# Designing a minibinder against a SnoaL-like domain-containing protein from Roseobacteraceae

Target sequence: MLDGSARSIAQDFLDRQGEATISGDVEATLGWCDIPCTLESIEGRAVAKNEAEMRAICVAFIKNLKEKRLTFMVRNCVEAILKDDDTIWAAYETRYVAEGNFRTEDPYVGFVILRRKEDRWKISTMQFAVSSNSPANATLRKWASEQN

Starting binder: SFESYKRMFNVIYNQVIRLAEEPAEEDTPELRKLIRVFARNFIDNALKKIKDKDPKTKEYVASLMEELVPHLEEDVAREMREAIEELRR

The predicted pose of the binder on its target:
């Protein structure tokens, strides 16, 4: 099925992007991000307009994961659709696993829009409604405060 | 706080509405499944996080849920209405 194909693509993307992020590979993580990239959370909407801004967000997110001693970021693509040949809309669940194999928070459901550029899928938009202490939300909160 | 919950549920609300407002020719079983995921996520968060909060917060979230119901398939719509009743108890 076409959406089954989109689901497989989204799952593979989430696995690879997560691996790059949890391993602390800033440049690999950045490589999975489109420019511009929109990130939306309870802290508001952030648009990384260029590579330098997106890199700063990636660095901050990776730092947050390391500070919380997170060893895995487990993503499960729940549903995905192929909106067109170069666009996937997906719902995914994220769980963080800390040192000692403890889950630190309840899983959350996020929304991601992936766009294909030069035969590579990249995050164009990512939306998540998570606790204020979640690494994703903490990263955006810090970024938002620096814009003031 | 009320403002934090308001922002959180607005994010999830907009996830559902963005999908539900796709043109009729894009209304596929796959899109409906995606809508269902986010609608159930709204319900789950409401019941876990809002049930014990002040009346103002509960009524705000319930009003968003009422706006979502017309966009949902019957089984999820029923779940949403039951959650609204729970918040208003």

All structures and effects on binding below are computed predictions, not measurements.

## R7Y+V37M

The R7Y+V37M variant was predicted to bind the target far worse than the starting design. The binder's R7, on helix 1, had rested against the target's loop residue I42, while V37, on helix 2, had fitted against the strand residues V78, E79 and A91. The variant could not be placed reliably, so there were no new contacts to inspect. A rigid ring at 7 or a longer side chain at 37 may have been hard to accommodate. The starting sequence remained the working design.

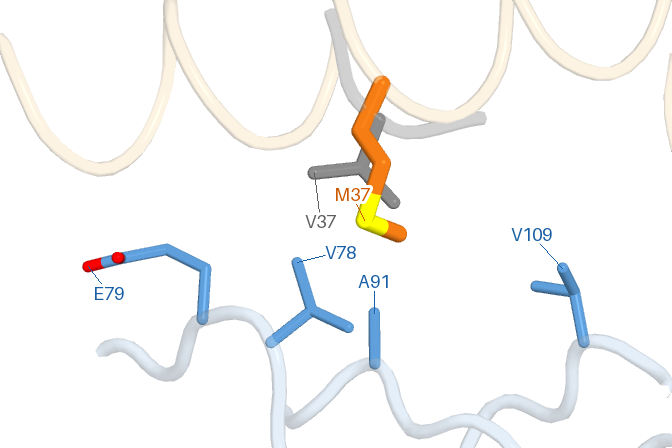
V37M beside the target's V78, E79, A91 and V109, with the old side chain in gray, the new one in orange and target residues in blue. Each close-up shows one of several predicted models, with close polar atoms joined by dashes; a bond that most other predictions lack is treated as absent in the text.

## L19P+K33F

Here is what L19P+K33F did to this binder: it sharply lowered the predicted affinity. L19, on helix 1, had leaned on the target's W89, and K33, on helix 2, had lain along the target's E79. No convincing complex emerged. Proline lacks the backbone NH needed for helical hydrogen bonding, which made it a natural suspect, but phenylalanine also removed a positive charge next to an acidic residue. Neither mutation was kept.

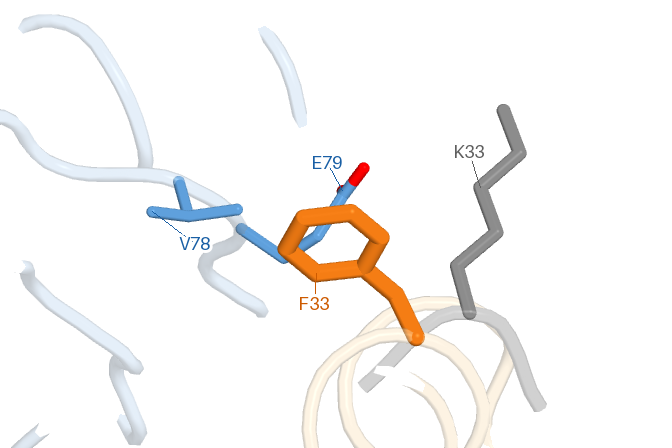
K33F near the target's V78 and E79, with the variant overlaid on the working design's pose.

## E22F+V37M

Binding-wise, the E22F+V37M variant was severely impaired in the prediction, and was dropped. The binder's E22, on helix 1, had formed a salt bridge with the target's K83 while touching W89, and phenylalanine could not supply that charge. The binding geometry was again uncertain. V37M had now appeared in two large losses, which cast suspicion on a long side chain against the target's V78, E79 and A91, but each time another mutation could have been responsible.

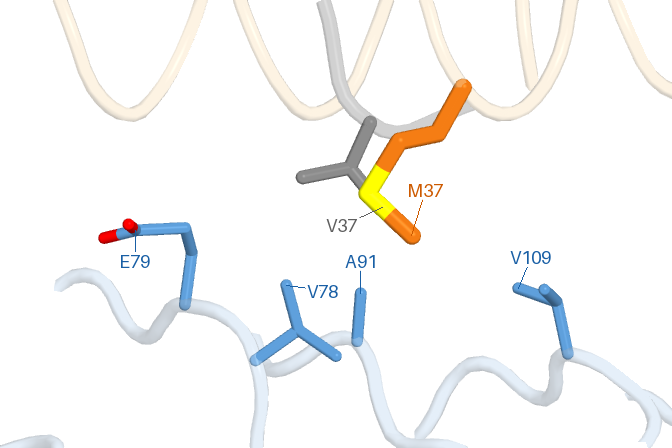
V37M among the target's V78, E79, A91 and V109.

## V11L

When it came to V11L, predicted binding got better. The valine, on helix 1, had reached only the target's A129, whereas leucine kept that contact and extended to S41. Leucine is a carbon longer and a better helix former, so it plausibly bridged the gap to the target more fully.

Elsewhere, the binder's M8 came away from the target's A129, and its E30 left the target's D3, ending a close approach of like charges that may have been costly. This variant became the working design.

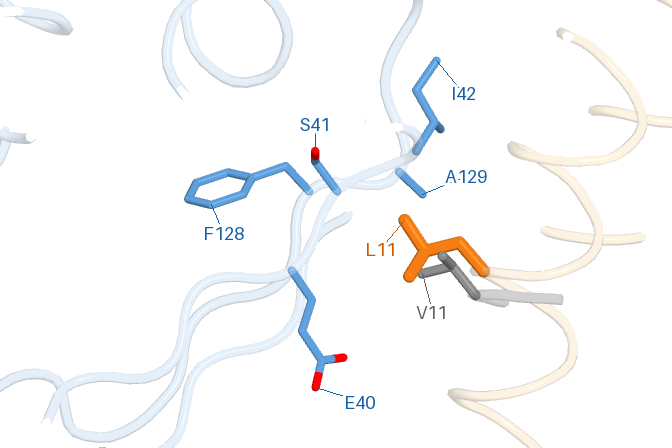
V11L with the target's E40, S41, I42, F128 and A129.

## R18F+P23A

Against the target, R18F+P23A made for a better predicted binder. R18, on helix 1, had been salt-bridged to the target's E40. Phenylalanine gave that up and settled against the target's W89 and F111, an aromatic patch well suited to a nonpolar ring. The binder's L11 also picked up the target's E40, while its Q15 stopped packing against Q127.

Position 23 had no persistent contact with the target as either proline or alanine. The new aromatic packing was the more visible explanation, although replacing the proline could have helped through the backbone. Both mutations were carried forward.

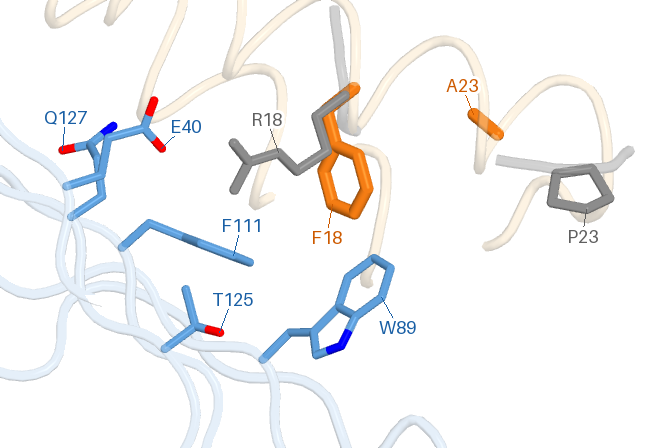
R18F+P23A with the target's E40, W89, F111, T125 and Q127.

## L34K

Under L34K, predicted affinity for the target fell steeply. L34, on helix 2, had nestled against the target's E79, I81 and A91, and with lysine there the binder had no well-defined placement. The nearby glutamate might seem to invite a positive charge, but the leucine was probably covering a largely nonpolar stretch of sheet, where a charged group would be costly to bury. The leucine stayed.

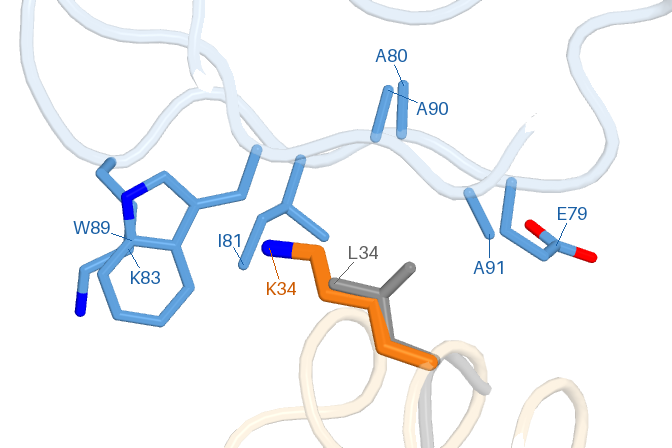
L34K overlaid on the working design's pose, near the target's E79, I81, W89 and A91.

## F18L+L31V

The F18L+L31V variant was predicted to bind about as well as the working design. Leucine at 18 still met the target's W89 and F111, suggesting that an aliphatic side chain could also serve on this patch. On helix 2, L31 had only grazed the target's I81 and W89, and valine made a steadier contact with I81.

Other changes ran both ways. The binder's E22 gained the target's I81, and E30 shifted from I81 to E79, but V37 lost V78 and E79. Within the binder, K33 drew near the like-charged R7 or, on the other chain, the arginine of the same number; the contact was with the target's R7. With no net gain, the working design was unchanged.

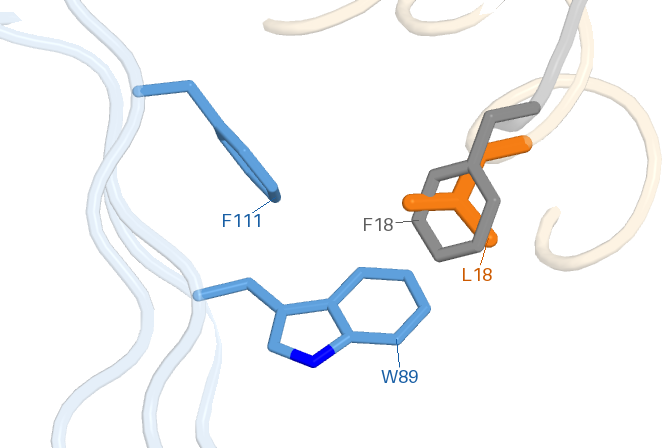
F18L against the target's W89 and F111.

## L34S+F38L

L34S+F38L greatly lowered the predicted affinity and was set aside. These positions lie a turn apart on helix 2, where L34 had covered the target's E79, I81 and A91, and F38 had spread over A91, V109, G110 and F111. The variant found no dependable binding mode. Shrinking both side chains probably removed too much nonpolar surface, and a small polar residue at 34 was especially suspect after the lysine result, though its share could not be separated.

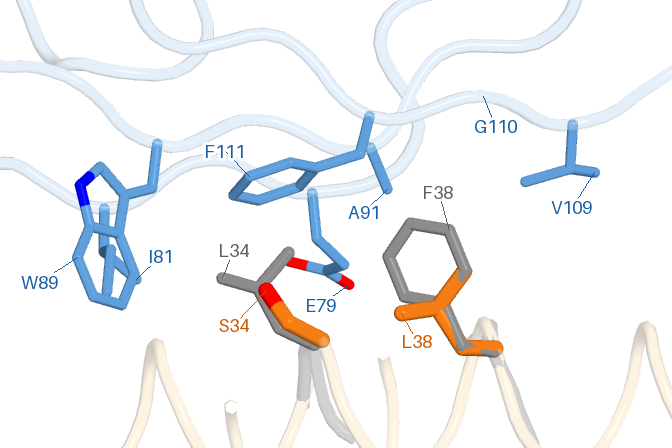
L34S+F38L overlaid on the working design's pose, with the target's E79, I81, W89, A91, V109, G110 and F111.

## I12F+E22I

In predicted binding, the I12F+E22I variant was badly impaired. On helix 1, phenylalanine at 12 touched the target's A129 just as isoleucine had, gaining no new partner for its extra bulk. Isoleucine at 22 stayed against the target's W89 but lost the salt bridge to K83, and the binder's Q15 slipped off the target's F111. The missing charge pair was a plausible cause, although the ring at 12 may have contributed. Neither mutation was retained.

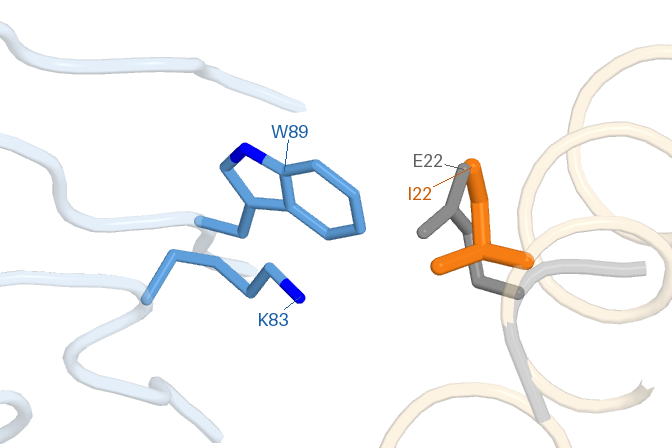
E22I beside the target's K83 and W89.

## E22S+V37H

As for E22S+V37H, predicted binding got much worse. Serine at 22 also kept the contact with the target's W89 without the bridge to K83. Histidine at 37 still touched the target's V78 and A91 but exchanged E79 for V109, putting a polar ring among nonpolar side chains. The binder's I12 also lost the target's A129.

Every replacement of E22 so far had accompanied a large loss, consistent with a need for its charge, but none had been made alone. The working design stood.

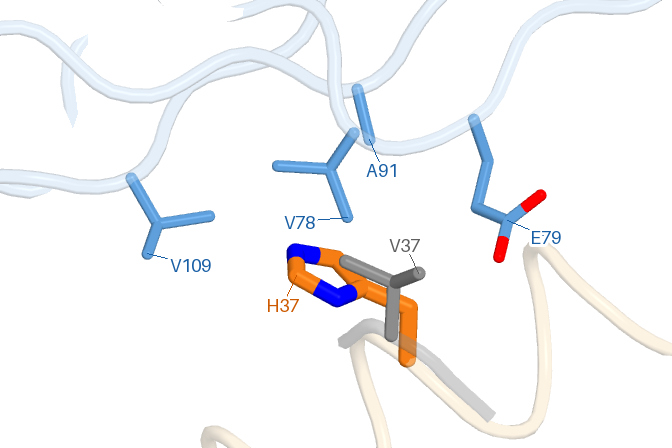
V37H with the target's V78, E79, A91 and V109.

## L31I+L34K

L31I+L34K made for a far worse predicted binder, with no trustworthy position on the target. L31 had only brushed the target's I81 and W89, so isoleucine was a modest change at a peripheral site. L34K had already caused a large loss by itself and was enough to explain this one. Isoleucine did not rescue it, and both were discarded.

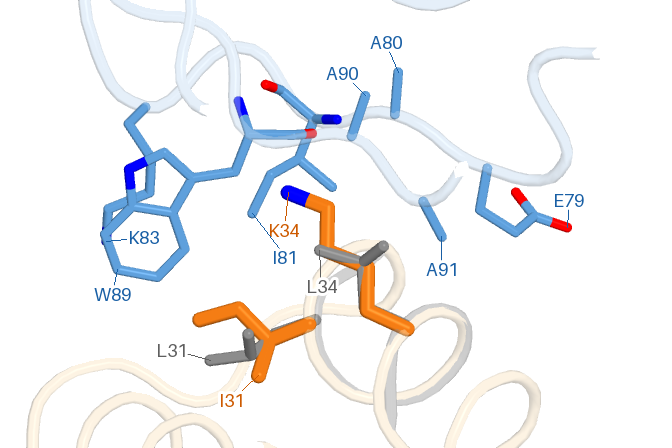
L31I+L34K overlaid on the working design's pose, near the target's E79, I81, K83, W89 and A91.

## K33R+F38I

With K33R+F38I, predicted affinity went up. K33 had merely lain against the target's E79, whereas arginine kept that packing and added a salt bridge, for which its long reach and broad guanidinium group are well suited. Isoleucine at 38 only skimmed the target's A91, V109 and F111, where phenylalanine had made firm contact.

On helix 1, the binder's M8 gained the target's A129 and V130, and F18 gained I113, while on helix 2 V37 lost A91. The smaller residue at 38 may have let the helices settle differently, or the salt bridge may simply have outweighed the lost packing. The pair entered the working design together.

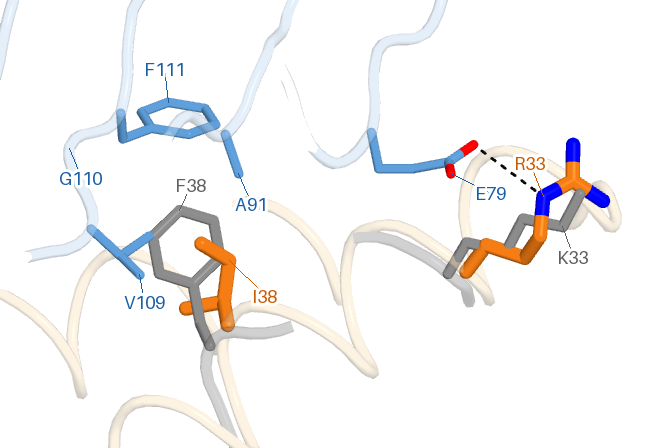
K33R+F38I with the target's E79, A91, V109, G110 and F111.

## E30S+L34A

The E30S+L34A variant was predicted to bind far worse and was not kept. On helix 2, E30 had rested on the target's I81, and serine turned instead to the target's D3, forming a hydrogen bond. L34 had by now been touching the target's E79, I81, W89 and A91, of which alanine retained only E79. The new hydrogen bond was probably poor compensation for uncovering that nonpolar surface, in keeping with the other losses involving position 34.

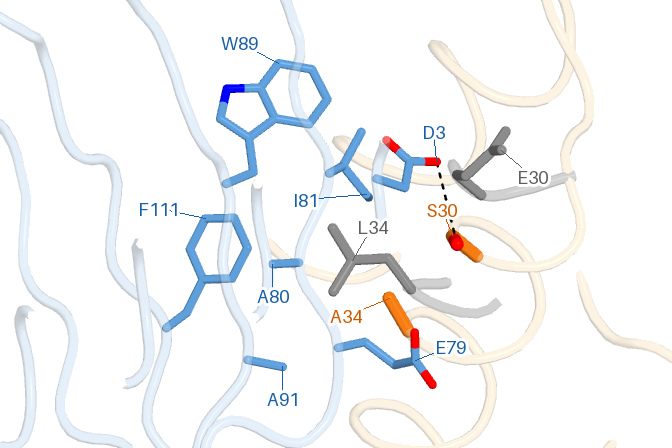
E30S+L34A with the target's D3, E79, I81, W89 and A91.

## L11V

Here is what the reversion L11V did: it lowered the predicted affinity. Leucine had come to span the target's E40, S41, Q127 and A129, while valine fell back to A129 alone. The binder's M8 also lost the target's V130. This single mutation mirrored the earlier gain in a different background, supporting the idea that position 11 needed leucine's reach. L11 was retained.

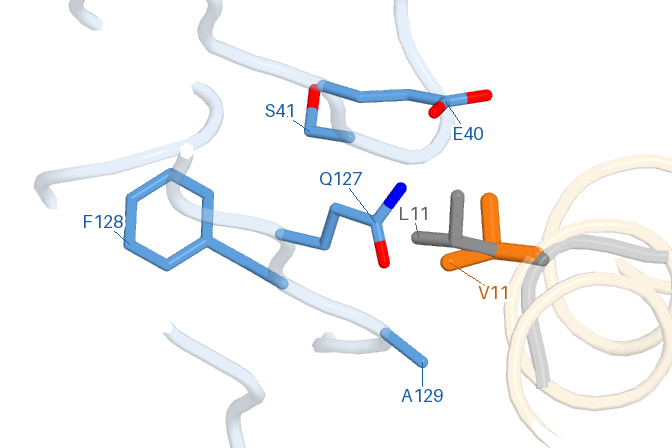
L11V with the target's E40, S41, Q127, F128 and A129.

## S4F+L11Y

Binding-wise, S4F+L11Y was predicted to be strongly impaired. S4, near the start of helix 1, had hardly reached the target's I42, and phenylalanine lay against both I42 and S132. Tyrosine at 11 hydrogen-bonded to the backbone of the target's E40 and touched E40, S41, I42 and V130, but gave up Q127 and A129.

Although the binder's V37 regained the target's A91, R7 lost I42, M8 lost A129 and Q15 lost F111. The bulky rings may have made their own contacts at the price of displacing the rest of helix 1. The variant was dropped.

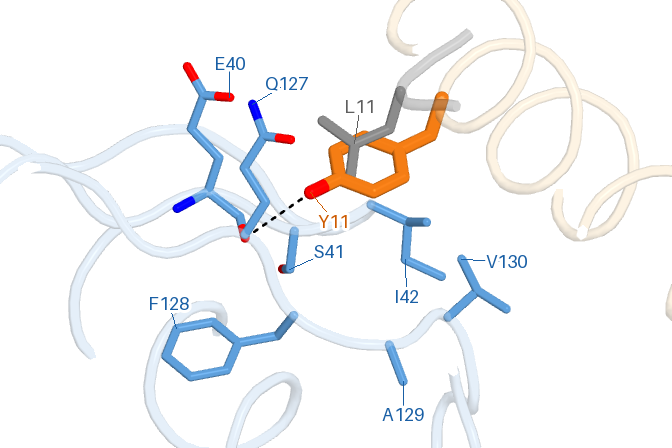
L11Y with the target's E40, S41, I42, Q127, A129 and V130.

## F18I+L19S

When it came to F18I+L19S, predicted binding got worse. Isoleucine at 18 held the target's W89 and F111 but no longer reached I113. L19 had covered both W89 and F111, whereas serine made only a glancing contact with W89. The binder's M8, L11 and E30 also lost the target's V130, A129 and I81, respectively. Thinner nonpolar cover over the aromatic patch probably loosened the wider interface, and neither mutation was adopted.

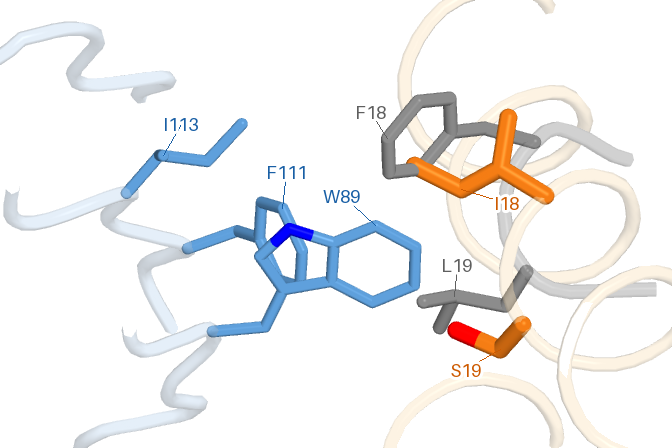
F18I+L19S against the target's W89, F111 and I113.

## L19W

Against the target, L19W made for a much worse predicted binder. Leucine had fitted against the target's W89 and F111, but the tryptophan variant yielded no credible complex. Tryptophan is also hydrophobic, so size and shape were the likelier problem, with the rigid indole perhaps too large for the space. The working design kept L19.

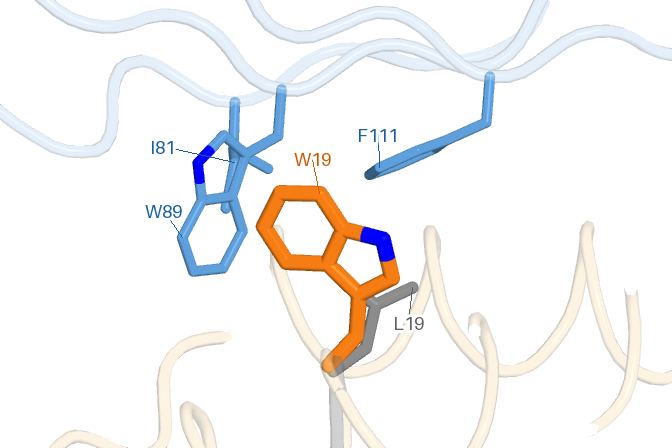
L19W overlaid on the working design's pose, near the target's I81, W89 and F111.

## F18L+L34M

Under F18L+L34M, predicted affinity went down. Leucine at 18 kept the target's W89 and F111 but lost I113. Methionine at 34 stayed on the target's E79 and I81, while trading W89 and A91 for A80 and A90. The binder's L19 lost the target's F111, and E30 moved from I81 to E79.

F18L had been tolerated alongside L31V, which pointed to the flexible methionine as a poorer fit than leucine. That was before F18 reached the target's I113, however, so either mutation could have contributed. Neither was kept.

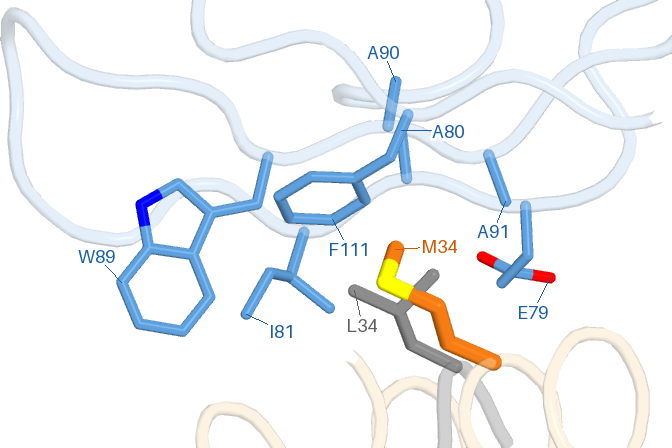
L34M with the target's E79, A80, I81, W89, A90, A91 and F111.

## The final design

The best design carried V11L+R18F+P23A+K33R+F38I. It was predicted to bind far better than the starting design, with a confidently modelled interface.

Final sequence: SFESYKRMFNLIYNQVIFLAEEAAEEDTPELRRLIRVIARNFIDNALKKIKDKDPKTKEYVASLMEELVPHLEEDVAREMREAIEELRR

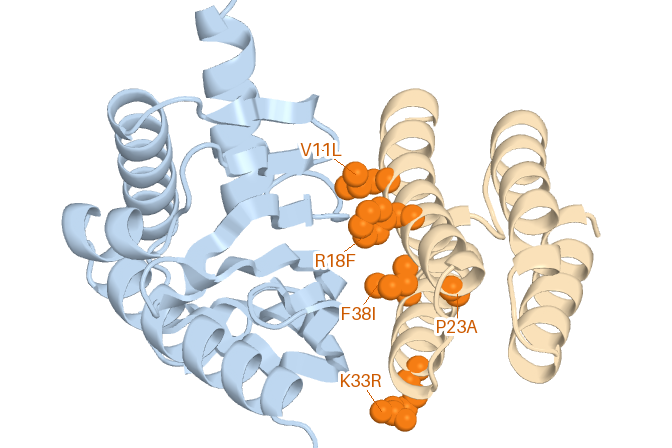
The whole final complex, with the target in pale blue, the binder in pale orange and the side chains that differ from the start as orange spheres.

## What this target wants from a binder

The predictions favored two helices laying well-fitted nonpolar side chains across the target's sheet. The clearest preferences, each supported by a single mutation, were for leucine at binder position 11, reaching the target's E40, S41, Q127 and A129; at 19, against W89 and F111; and at 34, over E79, I81, W89 and A91. Position 18 appeared to suit a sizeable hydrophobic residue, with phenylalanine extending to the target's I113. Valine was never bettered at 37, while 38 could take isoleucine, at least together with R33.

Around this core, the favored design paired the binder's E22 with the target's K83 and its R33 with E79, although neither salt bridge was tested in isolation. The binder's Q15 added a hydrogen bond to the target's Q127, and R7, M8 and I12 rested on the target's loops at I42, A129 and V130.

The predictions argued against lysine at 34, tryptophan at 19 and shortening 11 to valine. On the weaker evidence of paired mutations, they also disfavored small residues at 19 or 34, proline at 19, removing the charge at 22, enlarging 37 and crowding the start of helix 1 with aromatic rings.